# Residue replacements in an antibody Fv directed at a RelE/StbE toxin

The target was a bacterial RelE/StbE replicon stabilization toxin.

Target sequence: MTYSLKFHPDALEEWGNLPEPVKNYFKNKLEQRLENPHTPKSRLSGGYNLYKIKRMRPAFRLTYHVNDTELIVTALSVGKRDGEVYKEMLKRLNNN

Starting Fv, with the heavy and light chains each numbered sequentially: VH: QVQLQQSGPRLVRPSQTLSLTCAISGDSVSSTSAYWSWIRQSPSRGLEWLGRTHYKSRWKNDYAVSVKSRITVNPDTSRNQFTLQLNSVTPEDTALYYCARASRSYSYIIFDYWGQGTLVTVSS VL: QSALTQPASVSGSPGQSITISCTGTSSNIGFFSEVSWYQQHPDKAPKVLLYDVNERASGVSSRFSGSKSGNTASLTISGLQAEDQADYHCSSVADNGGLVFGGGTKLTVL

Modelled complex:
Amino acid sequence: MTYSLKFHPDALEEWGNLPEPVKNYFKNKLEQRLENPHTPKSRLSGGYNLYKIKRMRPAFRLTYHVNDTELIVTALSVGKRDGEVYKEMLKRLNNN
Amino acid sequence: QVQLQQSGPRLVRPSQTLSLTCAISGDSVSSTSAYWSWIRQSPSRGLEWLGRTHYKSRWKNDYAVSVKSRITVNPDTSRNQFTLQLNSVTPEDTALYYCARASRSYSYIIFDYWGQGTLVTVSS
Amino acid sequence: QSALTQPASVSGSPGQSITISCTGTSSNIGFFSEVSWYQQHPDKAPKVLLYDVNERASGVSSRFSGSKSGNTASLTISGLQAEDQADYHCSSVADNGGLVFGGGTKLTVL
């Protein structure tokens, strides 16, 4: 079952500013996740369908939400490895 | 009801600056839920997105790569309008120019209100 | 060169169904699920018909529908009417955060 990919507007802006190798990495990972977005090792705490994808060198993270009713994966934040990515994810999730 | 009213000269000489204005009624240029955009149309290239300005915590601009070195989009909150400046024009910049509002939603840009269009000819 | 490829023209008779294609790449239509369609009558600004592939804008007839498969999106107009004669433009987000349009399709109703 394949999910559709959407971006929060602020996440799309962050995506557009990523270095090309970082975009290519996350594109590949997101394509895999759209076939099976519930990846237990990547699940974030808080009890909701929130997940992350990590890149290590240089460090970047992308967070996403899974809506199983509409079959949608929404990228909520992407950026360097720090608390800002998680904080923005939570802020953007609640604005919906 | 959101309305966009365009103004500006219709004839510009090569190497000069093309300047157009889009006046907004029924919404604010500083709305955090909207992008304020310029799009042009020519028979050879169809619709072509040029750029936008938007406000979120600060003013931000995004421009198409093809015009990035020559374009500026400026908001004017006191007059509730935004402008296009395109420097160093050539005859290839001859087109019908539109301003448009794009709704900011989950990853998608929907041009829901358009100005009336301004045909700009670049000619000696 | 438009980033998205549309046929230059399509024709149909009243009452028929027609489909207009919009082909992009894995960097736009194939990656993002967003596709929008605009109708443009002569001497008028474009008017949004569909967004998010198949969501109709307010006041748009259910005769207009959209779909997407891989890198190709489609607009289908059923029950073709004379007033549907217009230009149709597709658009998508590109992975640089910008916007791309198709070259446009002229629909003639015979």

None of these binders was made or assayed, and all structures and binding effects are computed predictions.

## 1. Heavy S107K

With heavy S107K installed, the Fv was predicted to be equivalent to the starting design, which remained the current lead. In CDR-H3, S107 had only grazed target K6, F7 and P9. The longer lysine formed a salt bridge with target E70, and light S33 gained a backbone hydrogen bond to target K6, but heavy Y108 no longer rested against K6. These changes may have offset one another.

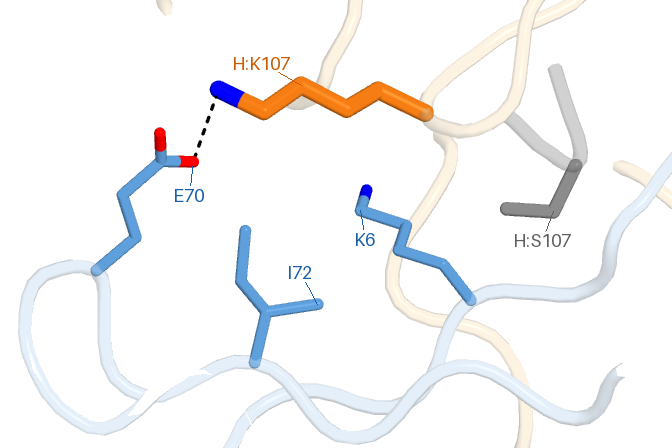
Heavy S107K near target K6, E70 and I72, with the old binder overlaid on the new pose (old side chain gray, new one orange, target residues blue). Each close-up shows one of several predicted models, with close polar atoms joined by dashes; the text counts only contacts that most of the models share.

## 2. Heavy R104G

Judged against the current lead, the heavy R104G variant's modelled hold was neither firmer nor looser, and it was not kept. Removing this CDR-H3 arginine eliminated its salt bridge with target D10, and heavy K56 lost its bridge to D10 as well. Among other rearrangements, heavy K60 paired with D10, suggesting that another positive side chain could cover the loss.

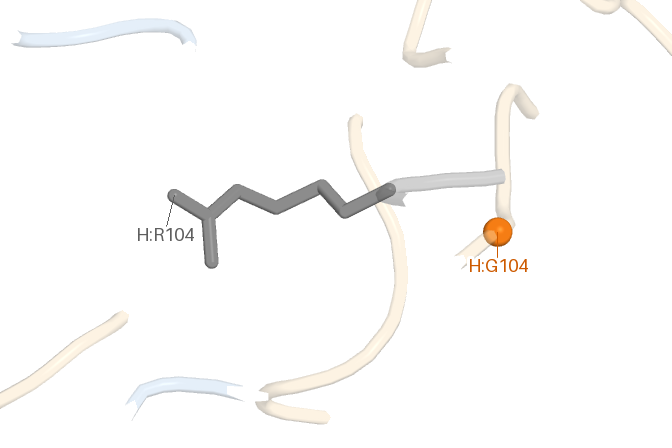
Heavy R104G, with the old binder overlaid on the new pose and no target residue near enough to draw.

## 3. Light F31H

The predicted binding outlook for light F31H was strongly negative, and F31 was retained. This CDR-L1 phenylalanine had nestled against target L5, F7, W15 and K27. The histidine variant could not be placed reliably on the target, so its contacts were unknown. A smaller, more polar ring was probably a poor match for this largely hydrophobic patch.

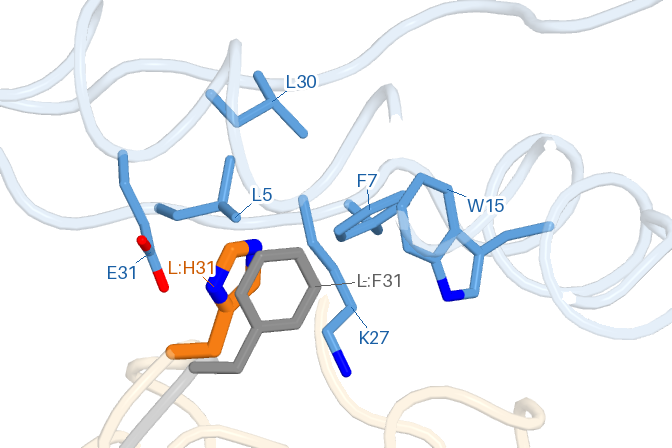
Light F31H with target L5, F7, W15, K27, L30 and E31.

## 4. Heavy Y108D

With heavy Y108D, computed binding came out about equal to that of the current lead, which stood. The CDR-H3 tyrosine had lain against target K6, whereas aspartate found no stable partner despite a charge complementary to lysine. Backbone hydrogen bonds from light S33 to target L5 and from light D95 to target W15 also disappeared. The ring therefore seemed dispensable.

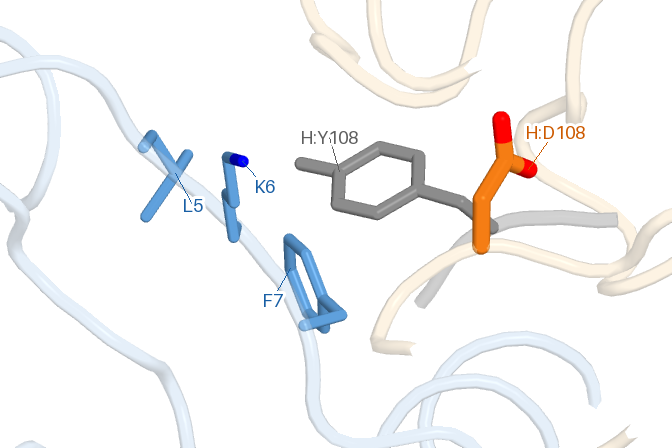
Heavy Y108D with target L5, K6 and F7.

## 5. Light S33N

With light S33N installed, the Fv was predicted to be a superior binder, and it became the current lead. In CDR-L1, serine had sat against target S4 and hydrogen-bonded to the backbone of target L5. Asparagine made only glancing contact with either. Heavy Y108 also left target K6, and light D95 lost its backbone hydrogen bond to target W15. The contacts did not explain the gain.

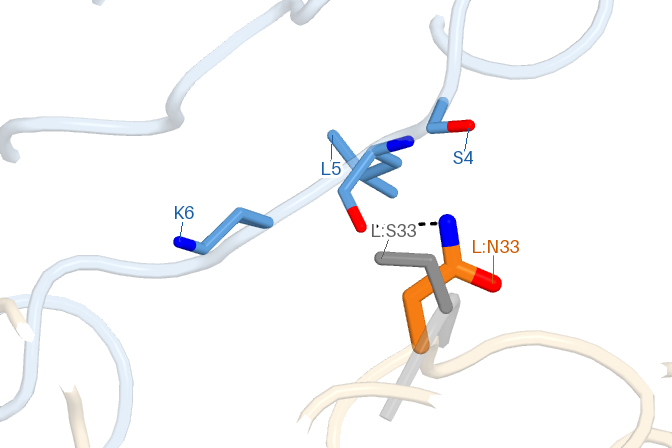
Light S33N with target S4, L5 and K6.

## 6. Heavy H54Y

Relative to the current lead, the heavy H54Y variant's predicted hold was looser, and the replacement was dropped. Histidine and tyrosine at this CDR-H2 position both hydrogen-bonded to target E13, so the contacts offered no reason for the decline.

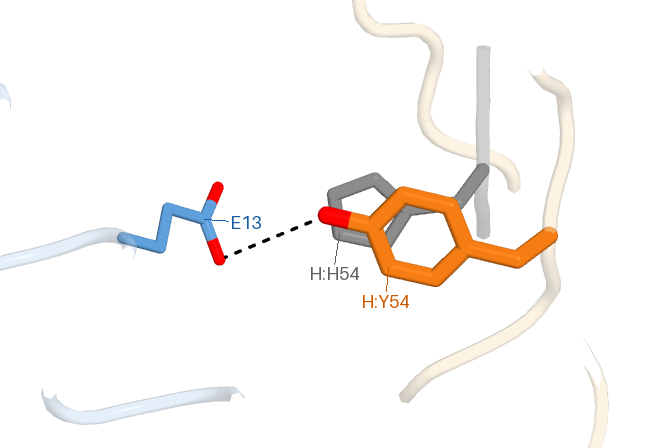
Heavy H54Y beside target E13.

## 7. Light E34Q

The computed binding outlook for light E34Q was positive, and it joined light S33N in the current lead. Glutamate at this CDR-L1 position had hydrogen-bonded to the backbone of target F7. Glutamine preserved that bond and also fitted against target K6 and F7. Nearby, light N33 settled against target S4 and formed a backbone-to-backbone hydrogen bond with target L5, while light D52 gained close contact with target K6.

A neutral amide can both donate and accept hydrogen bonds, and it is easier to bury than a carboxylate. This plausibly suited the backbone of the target strand.

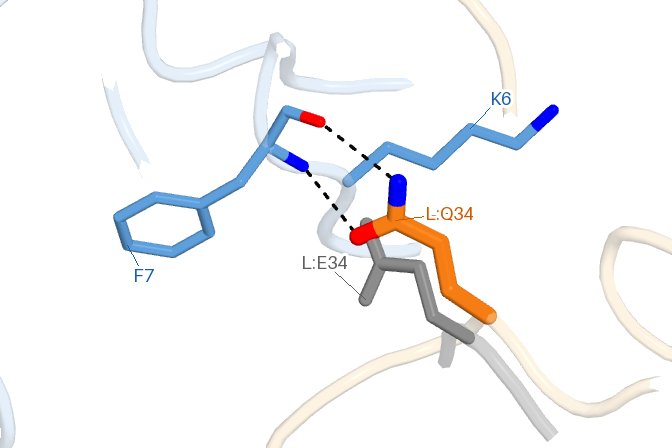
Light E34Q with target K6 and F7.

## 8. Heavy H54Y

With heavy H54Y, now alongside light Q34, predicted binding came out about equal to that of the current lead, and histidine stayed. Neither side chain did more than brush target E13. The penalty of round 6 did not recur, perhaps because the position was now more peripheral.

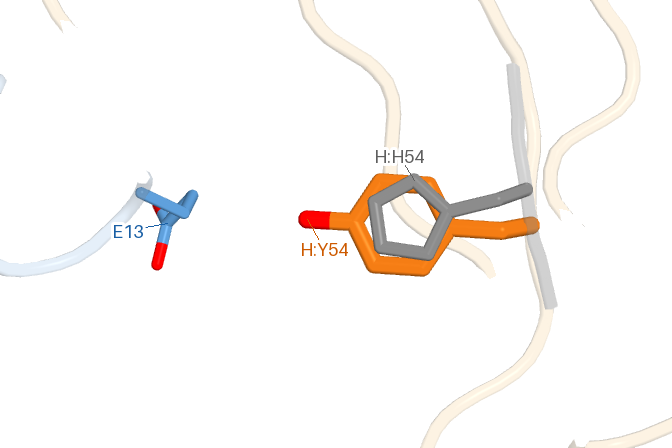
Heavy H54Y shown with target E13.

## 9. Heavy Y106F

With heavy Y106F installed, the Fv was modelled as an equivalent binder, and tyrosine was retained. The CDR-H3 tyrosine had skimmed target F7, H8, P9, T74, R92 and N96. Phenylalanine, which lacks the hydroxyl, sat more closely against target T74, L76, L93 and N96. Either aromatic ring appeared acceptable on this partly hydrophobic surface.

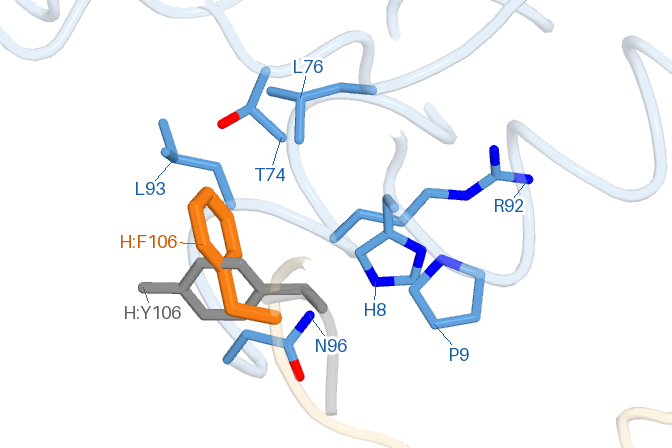
Heavy Y106F with target H8, P9, T74, L76, R92, L93 and N96.

## 10. Heavy S105G/S107D and light N33S

The variant combining heavy S105G/S107D with light N33S had a firmer predicted hold than the current lead, and all three replacements were carried forward. In CDR-H3, S107 had only grazed target K6, whereas D107 lay against it and formed a salt bridge. Heavy S105 had made marginal contact with target P9, and G105 remained marginal near target H8, P9 and N96. Light position 33, restored to serine, kept its backbone bond with target L5 but lost close contact with target S4.

The new charge pair was a plausible contributor, and glycine may have helped the loop adjust. No replacement was examined alone, however, so none could be credited.

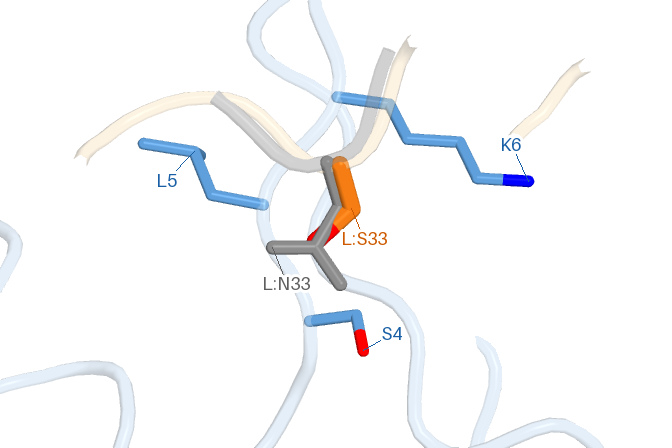
Light N33S with target S4, L5 and K6.

## 11. Heavy Y35W and light S26T/F32W

For heavy Y35W with light S26T/F32W, the predicted binding outlook was strongly negative, and the set was discarded. In CDR-H1, W35 stayed against target P9 but lacked the tyrosine's hydrogen bond to target E13. In CDR-L1, T26 formed a backbone hydrogen bond to target K27, which serine had scarcely reached. Light W32 added target W15 to the existing contacts with F7 and L12.

Meanwhile, packing was lost between heavy D107 and target K6, heavy I109 and target P9, and light F31 and target F7. The bulkier rings may have displaced their neighbours, although the penalty could not be assigned to one replacement.

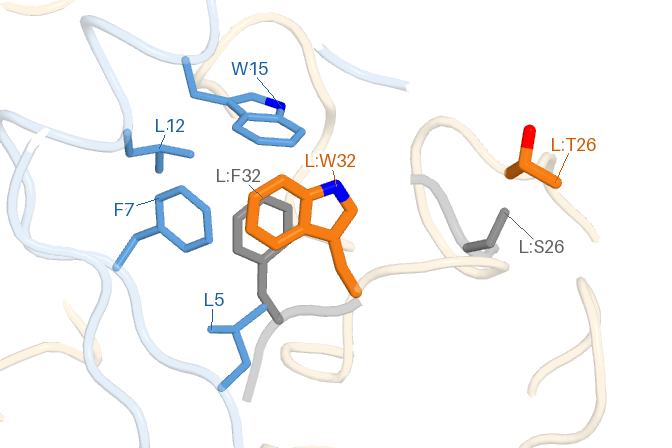
Light S26T/F32W with target L5, F7, L12 and W15.

## 12. Heavy Y106L

With heavy Y106L, computed binding came out weaker than for the current lead, which was kept. By this round, Y106 hydrogen-bonded to target H65 and rested on target T74 and L76. Leucine retained only T74. Heavy R104 and D107 also lost their packing against target P9 and K6, respectively. Gains elsewhere, including a salt bridge from heavy K60 to target E13, apparently did not compensate for the shorter side chain.

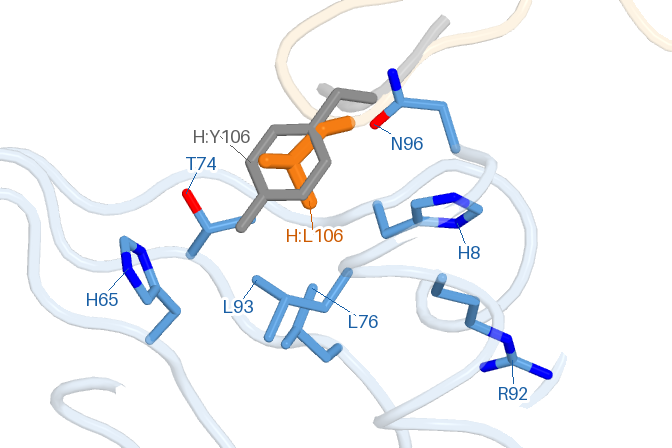
Heavy Y106L among target residues including H65, T74 and L76.

## 13. Heavy Y106V

With heavy Y106V installed, the Fv was predicted to be an inferior binder, and tyrosine again stayed. The small, branched valine contacted target H8 and N96 instead of H65, T74 and L76, while heavy H54 and K60 gained polar contacts with target E13. Together with rounds 9 and 12, this suggested that the reach of an aromatic ring mattered. The hydroxyl's value remained uncertain, because phenylalanine had been examined on an earlier lead.

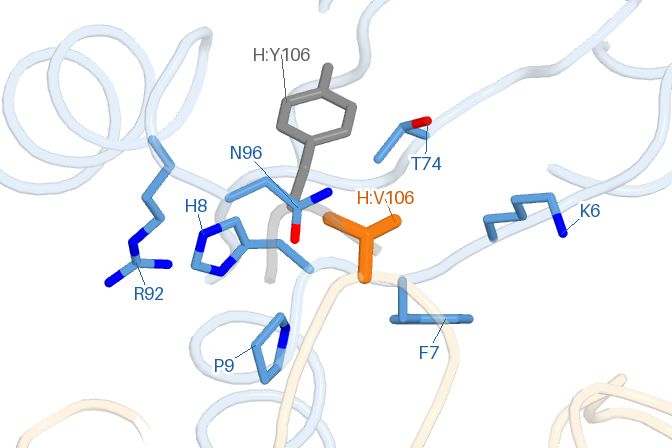
Heavy Y106V among target residues including H8, T74 and N96.

## 14. Heavy Y35M

Judged against the current lead, the heavy Y35M variant's modelled hold was looser, and it was set aside. Tyrosine had both leaned on target P9 and hydrogen-bonded to target E13. The flexible methionine hardly reached P9 and made no bond to E13, consistent with a role for the ring, its hydroxyl or both.

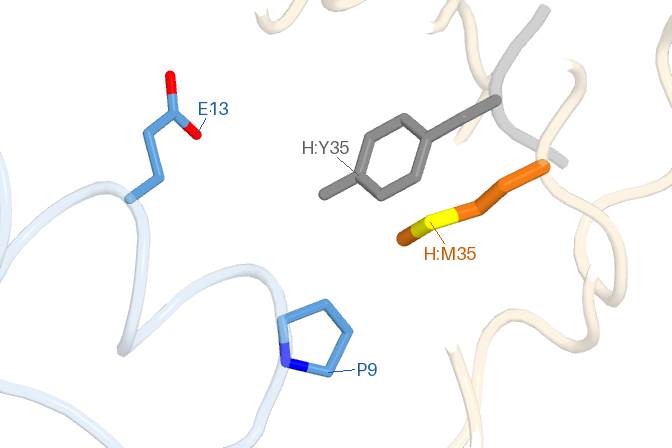
Heavy Y35M with target P9 and E13.

## 15. Heavy G105N and light F31Y/G97D

For heavy G105N with light F31Y/G97D, the computed binding outlook was strongly negative, and the current lead stood. Heavy G105 had lightly touched target H8, P9 and N96, and light G97 in CDR-L3 had brushed target L12 and G16. Neither of their larger replacements held a stable contact. Light Y31 still met target L5 and K27 but lost F7 and W15.

The Fv also moved on the target. Among the changes, heavy Y35 switched its hydrogen bond from target E13 to D10, and heavy R104 lost target P9 and D10. A hydroxyl in the hydrophobic patch may have been unfavorable, in keeping with round 3, but either glycine replacement could also have been responsible.

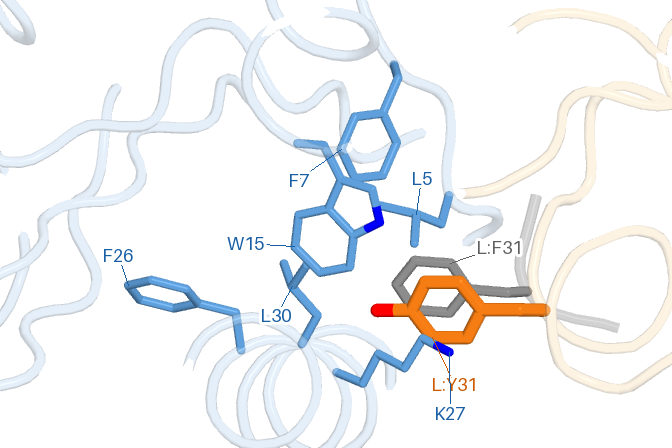
Light F31Y with target L5, F7, W15, F26, K27 and L30.

## Best design and the target's preferences

The best design came from round 10 and was predicted to bind far better than the starting Fv. It carried heavy S105G/S107D and light E34Q, with light position 33 back at serine.

Final sequence: VH: QVQLQQSGPRLVRPSQTLSLTCAISGDSVSSTSAYWSWIRQSPSRGLEWLGRTHYKSRWKNDYAVSVKSRITVNPDTSRNQFTLQLNSVTPEDTALYYCARASRGYDYIIFDYWGQGTLVTVSS VL: QSALTQPASVSGSPGQSITISCTGTSSNIGFFSQVSWYQQHPDKAPKVLLYDVNERASGVSSRFSGSKSGNTASLTISGLQAEDQADYHCSSVADNGGLVFGGGTKLTVL

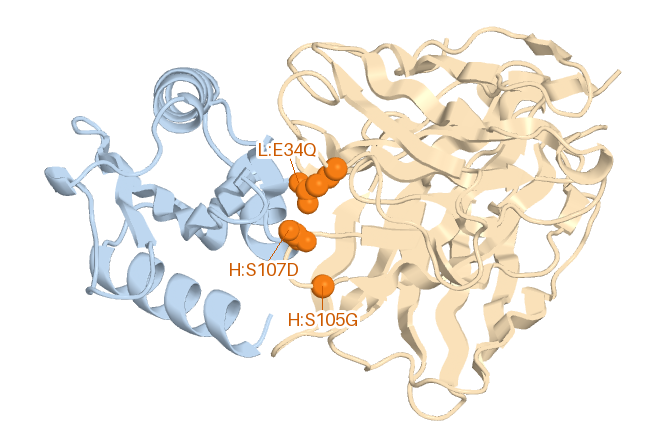
The final complex, with the target pale blue, the binder pale orange and the side chains that differ from the start as orange spheres.

The predictions favored a hydrophobic anchor on target L5, F7, L12 and W15, supplied by light F31, F32 and V93, with the clearest evidence for phenylalanine at position 31. Along the target strand, they favored neutral glutamine over glutamate at light 34. In the heavy chain, they favored tyrosine at 35, spanning target P9 and E13, and an aromatic ring at 106, against target T74 and L76.

Complementary charges surrounded these contacts in the best model. Heavy D107 and light D52 paired with target K6, heavy K56 and R104 with target D10, heavy R52 with target E13, and light D95 with target K27. Their individual value was not established, and heavy R104, like heavy Y108, was replaceable in the starting design.

The predictions disfavored histidine at light 31, leucine or valine at heavy 106, methionine at heavy 35, and both combinations that enlarged several side chains at once. Tyrosine at heavy 54 was neutral at best.